The target is a glutaredoxin domain-containing protein from an unclassified Candidatus Aminicenantes bacterium, possibly one domain of a longer chain. The site combined helical and loop surfaces, offering several basic side chains alongside hydrophobic ones. The binder was a 115-residue nanobody, numbered here sequentially along its chain rather than by an antibody scheme.

Target sequence: MDYLLFAYPNCNKCETLKKRLAETETAYAEYNLTQTQGKAKIREFINVIKRDDKGAIILPTLVAHTQGIVRAVINSAEEFDGWSKSRG

Starting nanobody: QVQLQESGGGLVQAGGSLRLSCAVSGISVSKNDMYWYRQAPGKQRELVAIILPGDLTAYADSAKGRFTISRDNTKNTVYLQMDNLKPEDTAVYYCNADDDGVQYWGQGTQVTVSS

Backbone model:
């Protein structure tokens, strides 16, 4: 299972999720949407990224995938906890 | 030469609305990454909103649901509609363009929200 985190600087919800990932020793690659690599990377997953009622990207977004197959799209530490429990 | 000029700031009562404009010359707002940032006294500059080519948008939590970023390609202008303003929104607001890693900034426009 590989994890990609889409975030922006000084995001409290992003930091809460990062702390949970660290506590569970879950490795992830972080992509900052204020930088070129992060903007390019999120376009690869644009069809699975959750949007709010106005069509904006929900941040943070953690994508769980296996060999390019998306298994989960997670937007909070609480959602990550539920995802981790369901995996067993 | 690339220039960004913000306007539309001012003093407004809590619960009110303002629309900020960022007039851009030298680059196309439709082809570049456009941002709004803000900086309150004594605080670090923080992201408010993102608009990427293809009208892909994202918002900081503090702005979500209240602020809307948009652009007008014929006027080469980016907007920030700010509704239900709170005293915590008081800051200098900056327009920013990222042209393949080269950053351009406006001079900023002051927004002051009174209680």
């Amino acid at each position: 299972m590989d994890y990609l985190l889409f975030a922006y600087p000084n995001c409290n919800k992003c930091e809460t999720l990062k702390k949970r990932l660290a506590e569970t020793e879950t490795a992830y690659a972080e992509y900052n949407l204020t930088q070129t690599q992060g903007k390019a990377k999120i376009r690869e997953f644009i069809n699975v990224i959750k949007r709010d009622d106005k069509g904006a990207i929900i941040l943070p977004t953690l994508v769980a995938h296996t060999q390019g197959i998306v298994r989960a799209v997670i937007n909070s530490a609480e959602e990550f906890d539920g995802w981790s429990k369901s995996r067993g | 030469q690339v220039q960004l000029q913000e306007s539309g700031g001012g003093l407004v009562q809590a619960g009110g609305s303002l629309r900020l404009s960022c007039a851009v010359s030298g680059i196309s707002v439709s082809k570049n990454d456009m941002y709004w940032y803000r900086q309150a006294p004594g605080k670090q500059r923080e992201l408010v909103a993102i608009i990427l080519p293809g009208d892909l948008t994202a918002y900081a939590d503090s702005a979500k649901g209240r602020f809307t970023i948009s652009r007008d390609n014929t006027k080469n202008t980016v907007y920030l509609q700010m509704d239900n303003l709170k005293p915590e929104d008081t800051a200098v607001y900056y327009c920013n363009a990222d042209d393949d890693g080269v950053q351009y900034w406006g001079q900023g426009t002051q927004v002051t929200v009174s209680s």

At the outset, the nanobody's CDR1 and CDR3 met the target's helical Lys39, CDR2 lay along the target loop carrying Ala56 and Ile57, and the framework covered target Tyr8 and Lys13. All structures and effects were computed rather than measured, by comparing how a model rated each predicted interface. Every mutation was made in the nanobody and judged against the parent, the best design up to that point.

The first candidate, Tyr35→His in CDR1, was predicted to bind more tightly. Tyrosine had packed on target Thr34 and hydrogen-bonded to target Lys39 and the backbone of target Leu33. Histidine kept only the Lys39 bond, while the binder's Asp98 and Gly101 gained hydrogen bonds to target Thr36. The smaller ring may have let CDR3 settle closer, and His35 was carried forward.

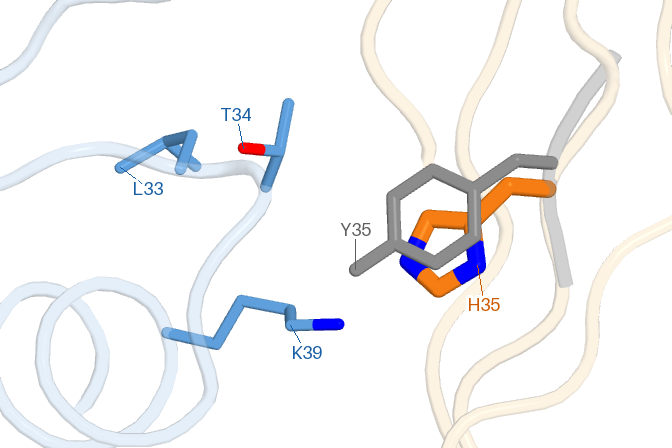
Tyr35→His beside target Leu33, Thr34 and Lys39, with the old side chain gray, the new one orange and target residues blue. The close-ups each come from a single predicted structure, whose polar contacts are dashed; the text counts only contacts that most of the models share.

Thr57→Gln in CDR2 brought a large predicted loss. Both residues made the same backbone-to-backbone hydrogen bond with target Ile57, and the binder's His35 even gained packing on target Lys39, so the contacts did not explain the drop.

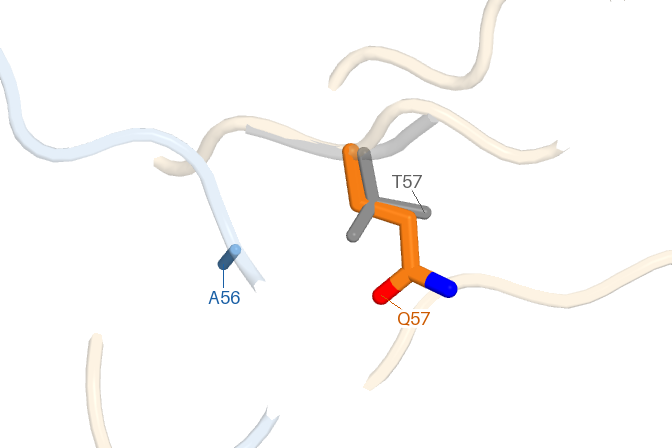
Thr57→Gln beside target Ala56.

Next door, Ala58→Val gave a predicted gain. Alanine had only grazed target Ala56, Ile57 and Leu59, whereas valine packed on target Leu33 and Ile57. Its extra methyl groups plausibly filled hydrophobic space left open in this parent, though CDR3's contacts with target Thr36 also shifted. Val58 joined His35 in the new parent.

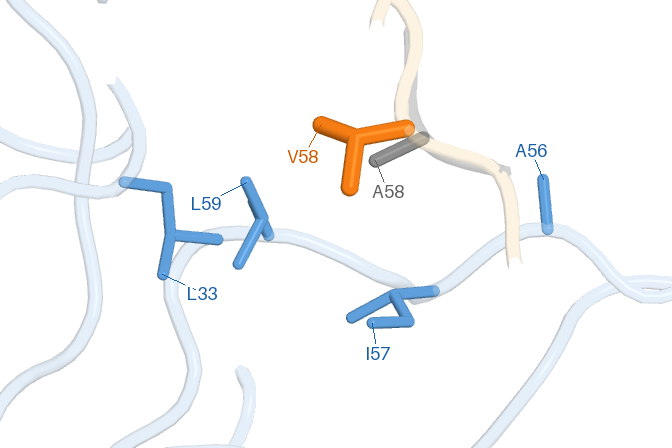
Ala58→Val among target Leu33, Ala56, Ile57 and Leu59.

Gly101→Asp in CDR3 left predicted binding essentially unchanged. Aspartate turned a glancing contact with target Thr36 into a hydrogen bond, but the binder's Asp98 lost its own bond and packing there. One partner for Thr36 had apparently replaced another, and the parent stayed.

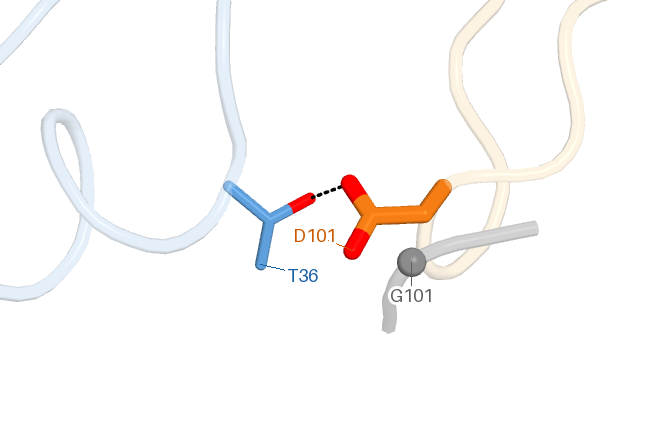
Gly101→Asp beside target Thr36.

With Tyr59→Leu in CDR2, the nanobody was predicted to bind more weakly. Leucine packed on target Ala56 as tyrosine had, while binder Leu56 lost touch with target Arg51 and binder Asp98 with target Thr36. The previous candidate had shed those same contacts without cost, so the missing flat ring seemed the likelier cause.

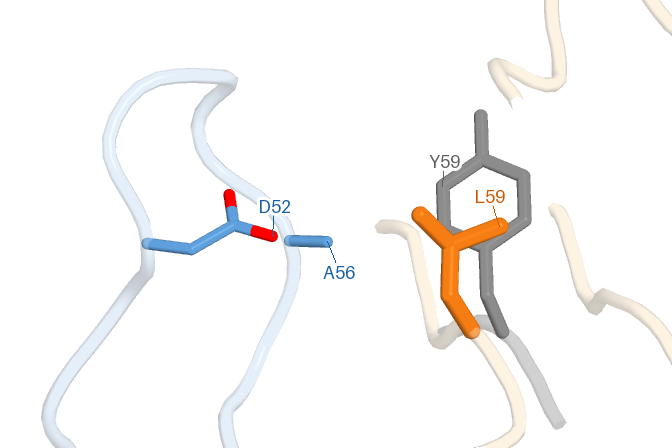
Tyr59→Leu near target Asp52 and Ala56.

Ile50→Val, also in CDR2, produced a large predicted loss. Isoleucine had packed on target Leu33, and with valine the model could not place the nanobody reliably. There were no new contacts to interpret, but sensitivity to a single methyl group suggested a close hydrophobic fit.

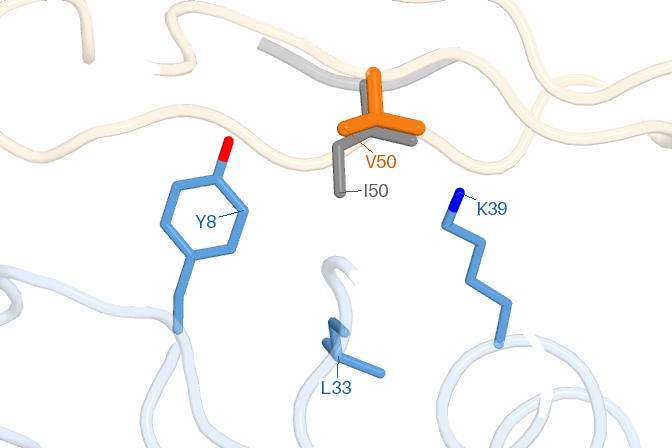
Ile50→Val near target Tyr8, Leu33 and Lys39.

Tyr59→Lys was predicted to weaken binding. Lysine still lay against target Ala56, and the same contacts with target Arg51 and Thr36 disappeared as with leucine. A flexible charged chain appeared no better at replacing the aromatic ring than a branched hydrophobic one.

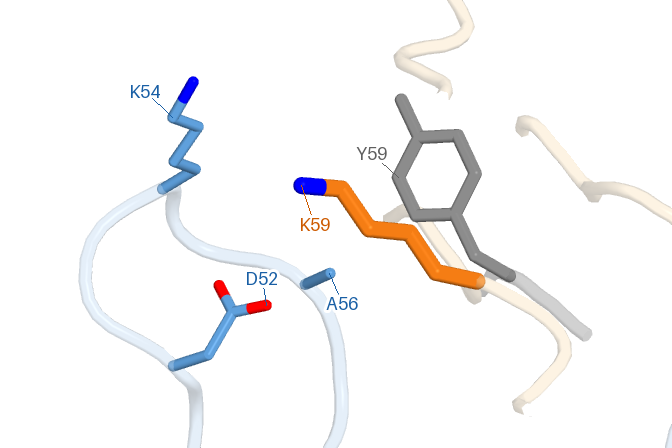
Tyr59→Lys near target Asp52, Lys54 and Ala56.

For Thr57→Met, the result was a predicted loss. Methionine preserved the backbone bond to target Ile57 and added packing on target Gly55 and Ala56. The extra contact did not account for the outcome; perhaps compact threonine better supported the local backbone shape.

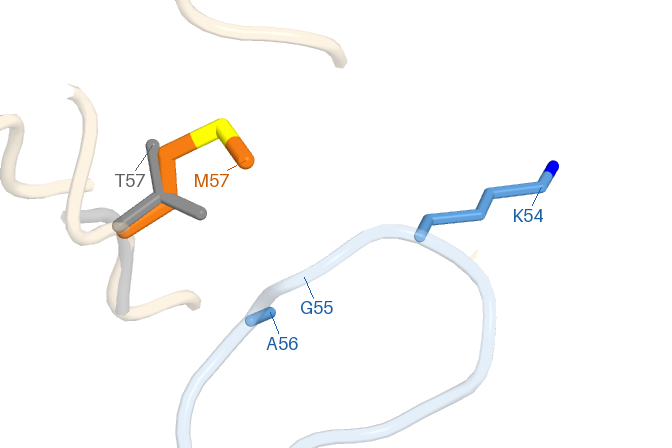
Thr57→Met near target Lys54, Gly55 and Ala56.

The pair Asp33→Leu/Leu52→Ile was predicted to bind far more weakly. In the parent, CDR1's Asp33 formed salt bridges with target Lys39 and Arg43, and CDR2's Leu52 packed on that lysine. The candidate had no trustworthy binding geometry. Removing an acid from this basic patch was a plausible cause, but the two mutations could not be separated.

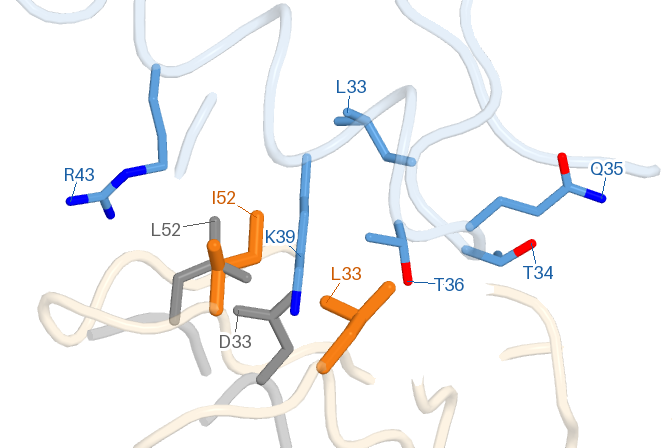
Asp33→Leu/Leu52→Ile near target Thr36, Lys39 and Arg43.

Leu52→Phe/Pro53→Phe in CDR2 yielded a predicted gain. Phe52 extended leucine's packing on target Lys39 to target Ile42 and Ile57, and Phe53 lay on target Arg43 as proline had. Binder Ile50 also reached target Thr34 and binder Val58 reached target Leu59, although binder Leu56 and Asp98 lost some packing. Aromatic rings suit both isoleucines and the long stems of basic residues, which may explain the joint benefit. Both were carried forward.

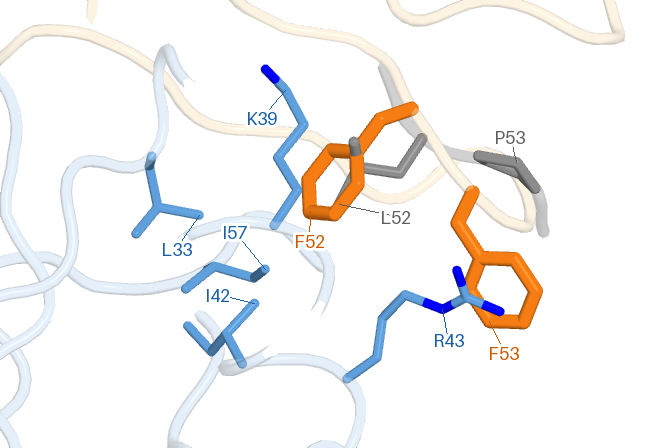
Leu52→Phe/Pro53→Phe against target Lys39, Ile42, Arg43 and Ile57.

A large predicted loss followed Thr57→Arg/Val58→Met. Arginine kept the backbone bond and added a hydrogen bond to the backbone of target Lys54. Methionine retained valine's contact with target Leu59 but exchanged target Ile57 for Tyr8 and Leu33, while binder Phe52 left target Ile42. Together, the longer chains may have shifted CDR2 out of its fit.

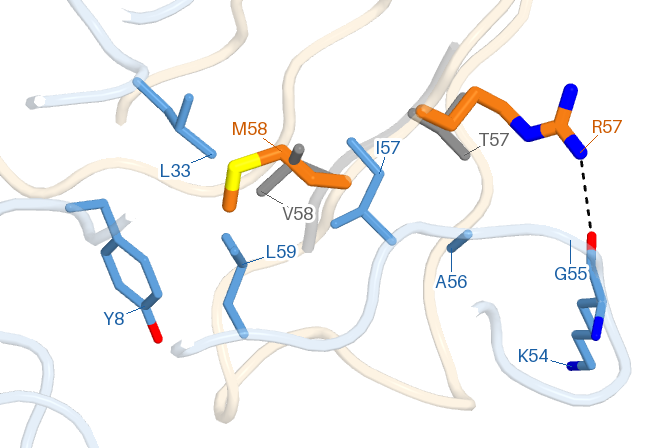
Thr57→Arg/Val58→Met near target Tyr8, Leu33, Lys54, Ile57 and Leu59.

Asp33→Tyr/Asp98→Leu was predicted to bind much more weakly. Tyrosine still packed on target Lys39 but could not keep the salt bridge. Leucine packed on target Gln35, Thr36 and Lys39, where Asp98 had made little contact, while binder Ile50 and Phe52 each lost a partner. Added hydrophobic surface seemed poor compensation for removing two acids near a lysine.

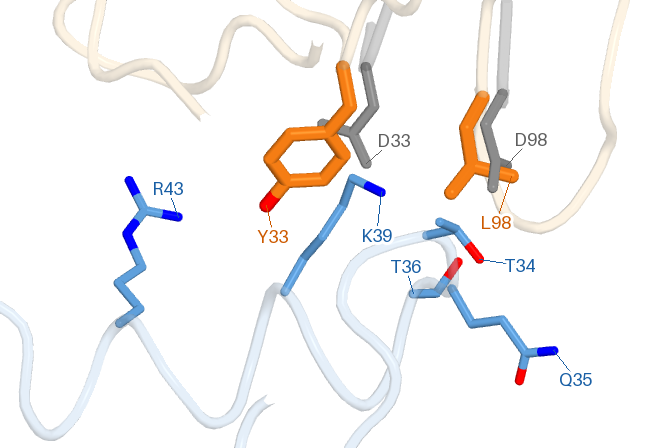
Asp33→Tyr/Asp98→Leu near target Gln35, Thr36, Lys39 and Arg43.

Ile50→Ala cut predicted binding sharply. Isoleucine's packing on target Leu33 and Thr34 vanished, leaving alanine just brushing target Tyr8. Other CDR2 residues gained contacts, but binder Asp61 stopped packing on target Lys13. As with valine, the shorter side chain probably left a gap.

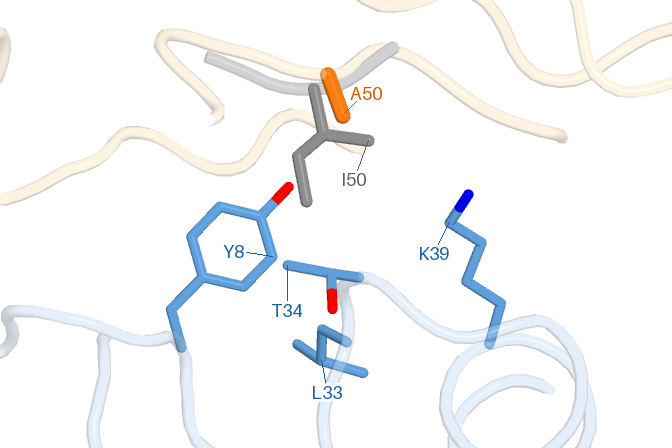
Ile50→Ala near target Tyr8, Leu33, Thr34 and Lys39.

Phe53→Gln/Val58→Ala came out as a predicted loss. Glutamine scarcely reached target Arg43, and alanine gave up valine's packing on target Ile57 and Leu59. Binder Asp33 regained a salt bridge to Arg43, but binder Ile50 and Phe52 lost contacts. Reduced packing was a likely cause, though this candidate alone could not say at which position.

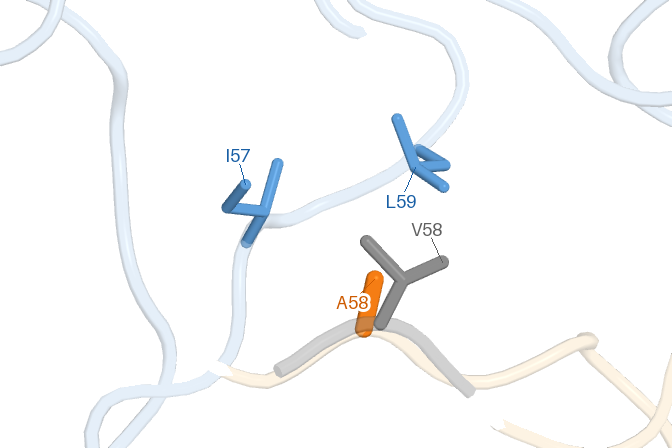
Val58→Ala beside target Ile57 and Leu59.

Asp100→Asn in CDR3 made no appreciable difference to predicted binding. Either side chain only skimmed target Thr36, so this peripheral charge seemed to contribute little. The parent was retained.

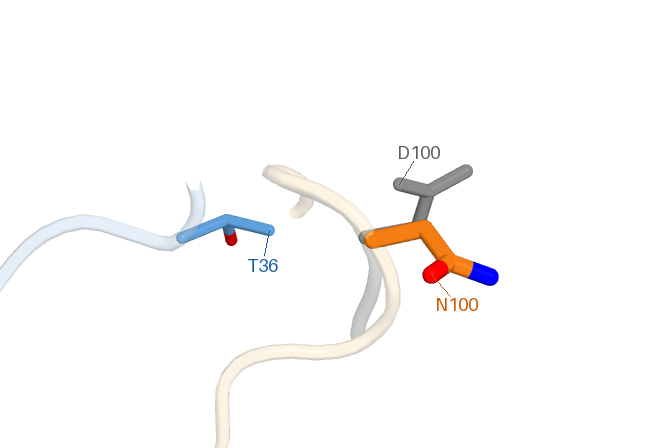
Asp100→Asn near target Thr36.

With Leu56→Trp in CDR2, binding was predicted to be weaker. Tryptophan kept leucine's packing on target Ile46 and added target Arg51 and Ile57, but binder Phe52 lost target Ile42. The bulky ring may have won its contacts at its neighbor's expense.

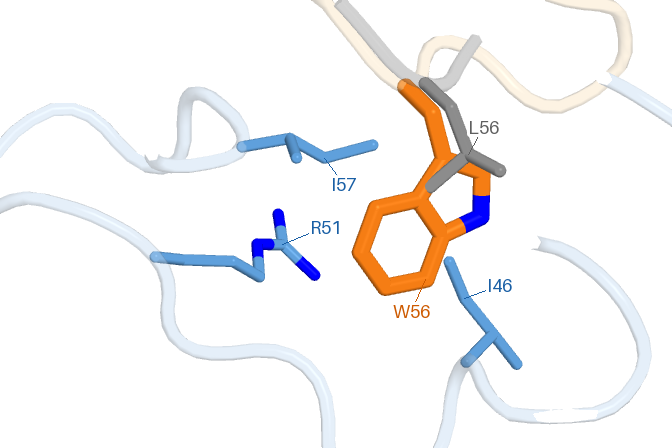
Leu56→Trp among target Ile46, Arg51 and Ile57.

On its own, Val58→Ala was predicted to bind about as well as the parent, which kept its valine. Packing on target Ile57 and Leu59 faded to light contact, so valine's earlier advantage apparently depended on context, perhaps mattering less once the phenylalanines were present. This also pointed to Phe53→Gln as the likelier source of that pair's loss.

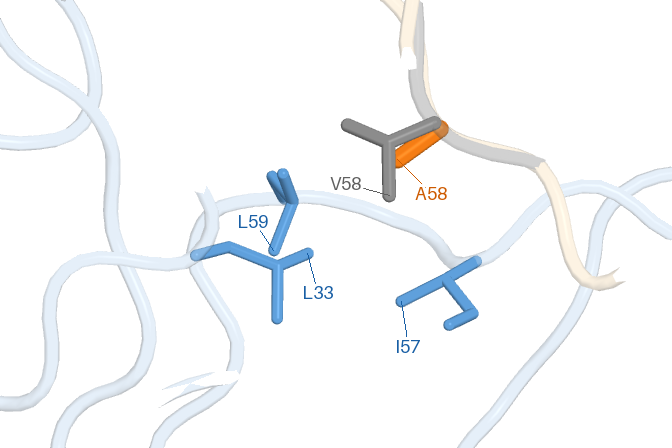
Val58→Ala near target Leu33, Ile57 and Leu59.

Leu56→His/Tyr59→Phe was neutral in the prediction and was not adopted. Histidine kept the packing on target Ile46 and added a hydrogen bond to target Arg51, while phenylalanine stayed on target Ala56. Binder Lys64 came near the like charge of target Lys13. Offsetting effects were possible, but the result fitted a need for the ring at position 59 more than its hydroxyl.

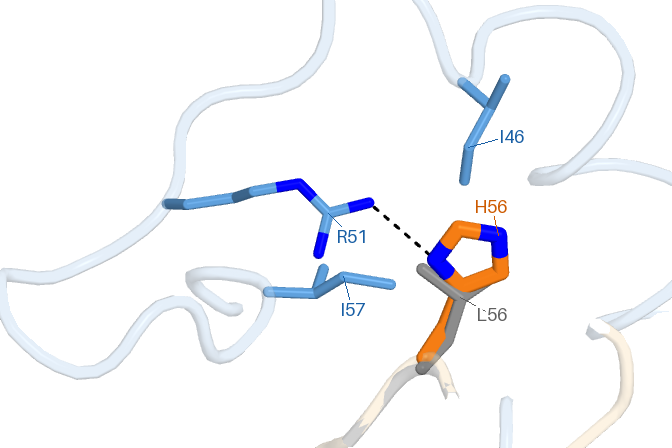
Leu56→His among target Ile46, Arg51 and Ile57.

His35→Tyr/Thr57→Ile led to a large predicted loss. Tyrosine kept the bond to target Lys39 and regained packing on target Thr34, while isoleucine kept the backbone bond and packed on target Ala56. Binder Asp98 gained a salt bridge to Lys39, but binder Phe52 lost target Ile42 and Ile57, and binder Ile50 lost Thr34. Either mutation, or both, may have unseated this hydrophobic packing.

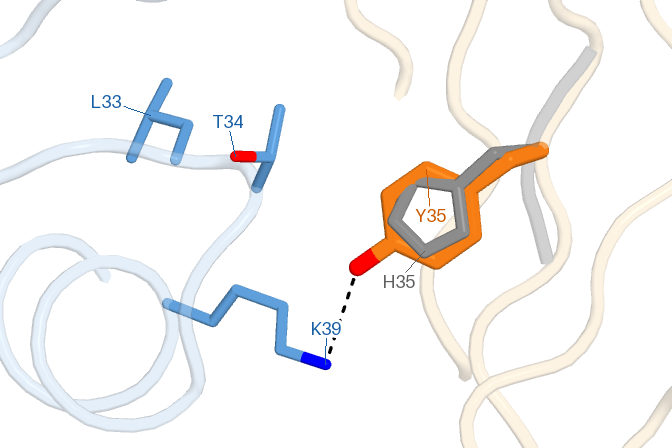
His35→Tyr beside target Leu33, Thr34 and Lys39.

The best design overall carried Tyr35→His/Leu52→Phe/Pro53→Phe/Ala58→Val. It had a confidently modelled interface and was predicted to bind far more tightly than the starting nanobody.

Final nanobody: QVQLQESGGGLVQAGGSLRLSCAVSGISVSKNDMHWYRQAPGKQRELVAIIFFGDLTVYADSAKGRFTISRDNTKNTVYLQMDNLKPEDTAVYYCNADDDGVQYWGQGTQVTVSS

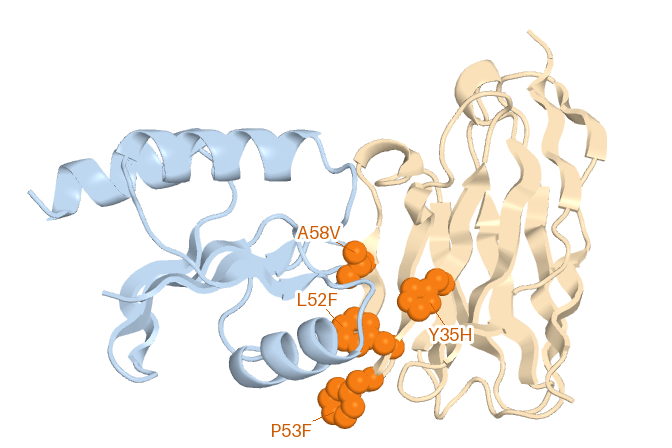
The final complex, with the target pale blue, the binder pale orange and side chains that differ from the start as orange spheres.

The predictions favored a binder that surrounded target Lys39 with an acid at position 33, a compact hydrogen-bonding histidine at 35 and an aromatic ring at 52 that also reached target Ile42 and Ile57. They favored phenylalanine at 53 against target Arg43, a full-sized isoleucine at 50 on target Leu33 and Thr34, and threonine at 57, its backbone paired with target Ile57. Binder position 56 suited a medium-sized residue on target Ile46, 58 a small hydrophobic one, and 59 an aromatic ring over target Ala56. The framework's Leu47, Ala60 and Asp61 covered target Tyr8, with Asp61 also touching target Lys13, but were never varied, and changes at binder positions 100 and 101 mattered little.

The predictions argued against shrinking binder Ile50, replacing Thr57 with a larger residue, removing the ring at 59, putting tryptophan at 56 and, on the evidence of paired mutations only, giving up Asp33. Extra contacts alone were a poor guide, especially when binder Phe52 lost its hold on target Ile42.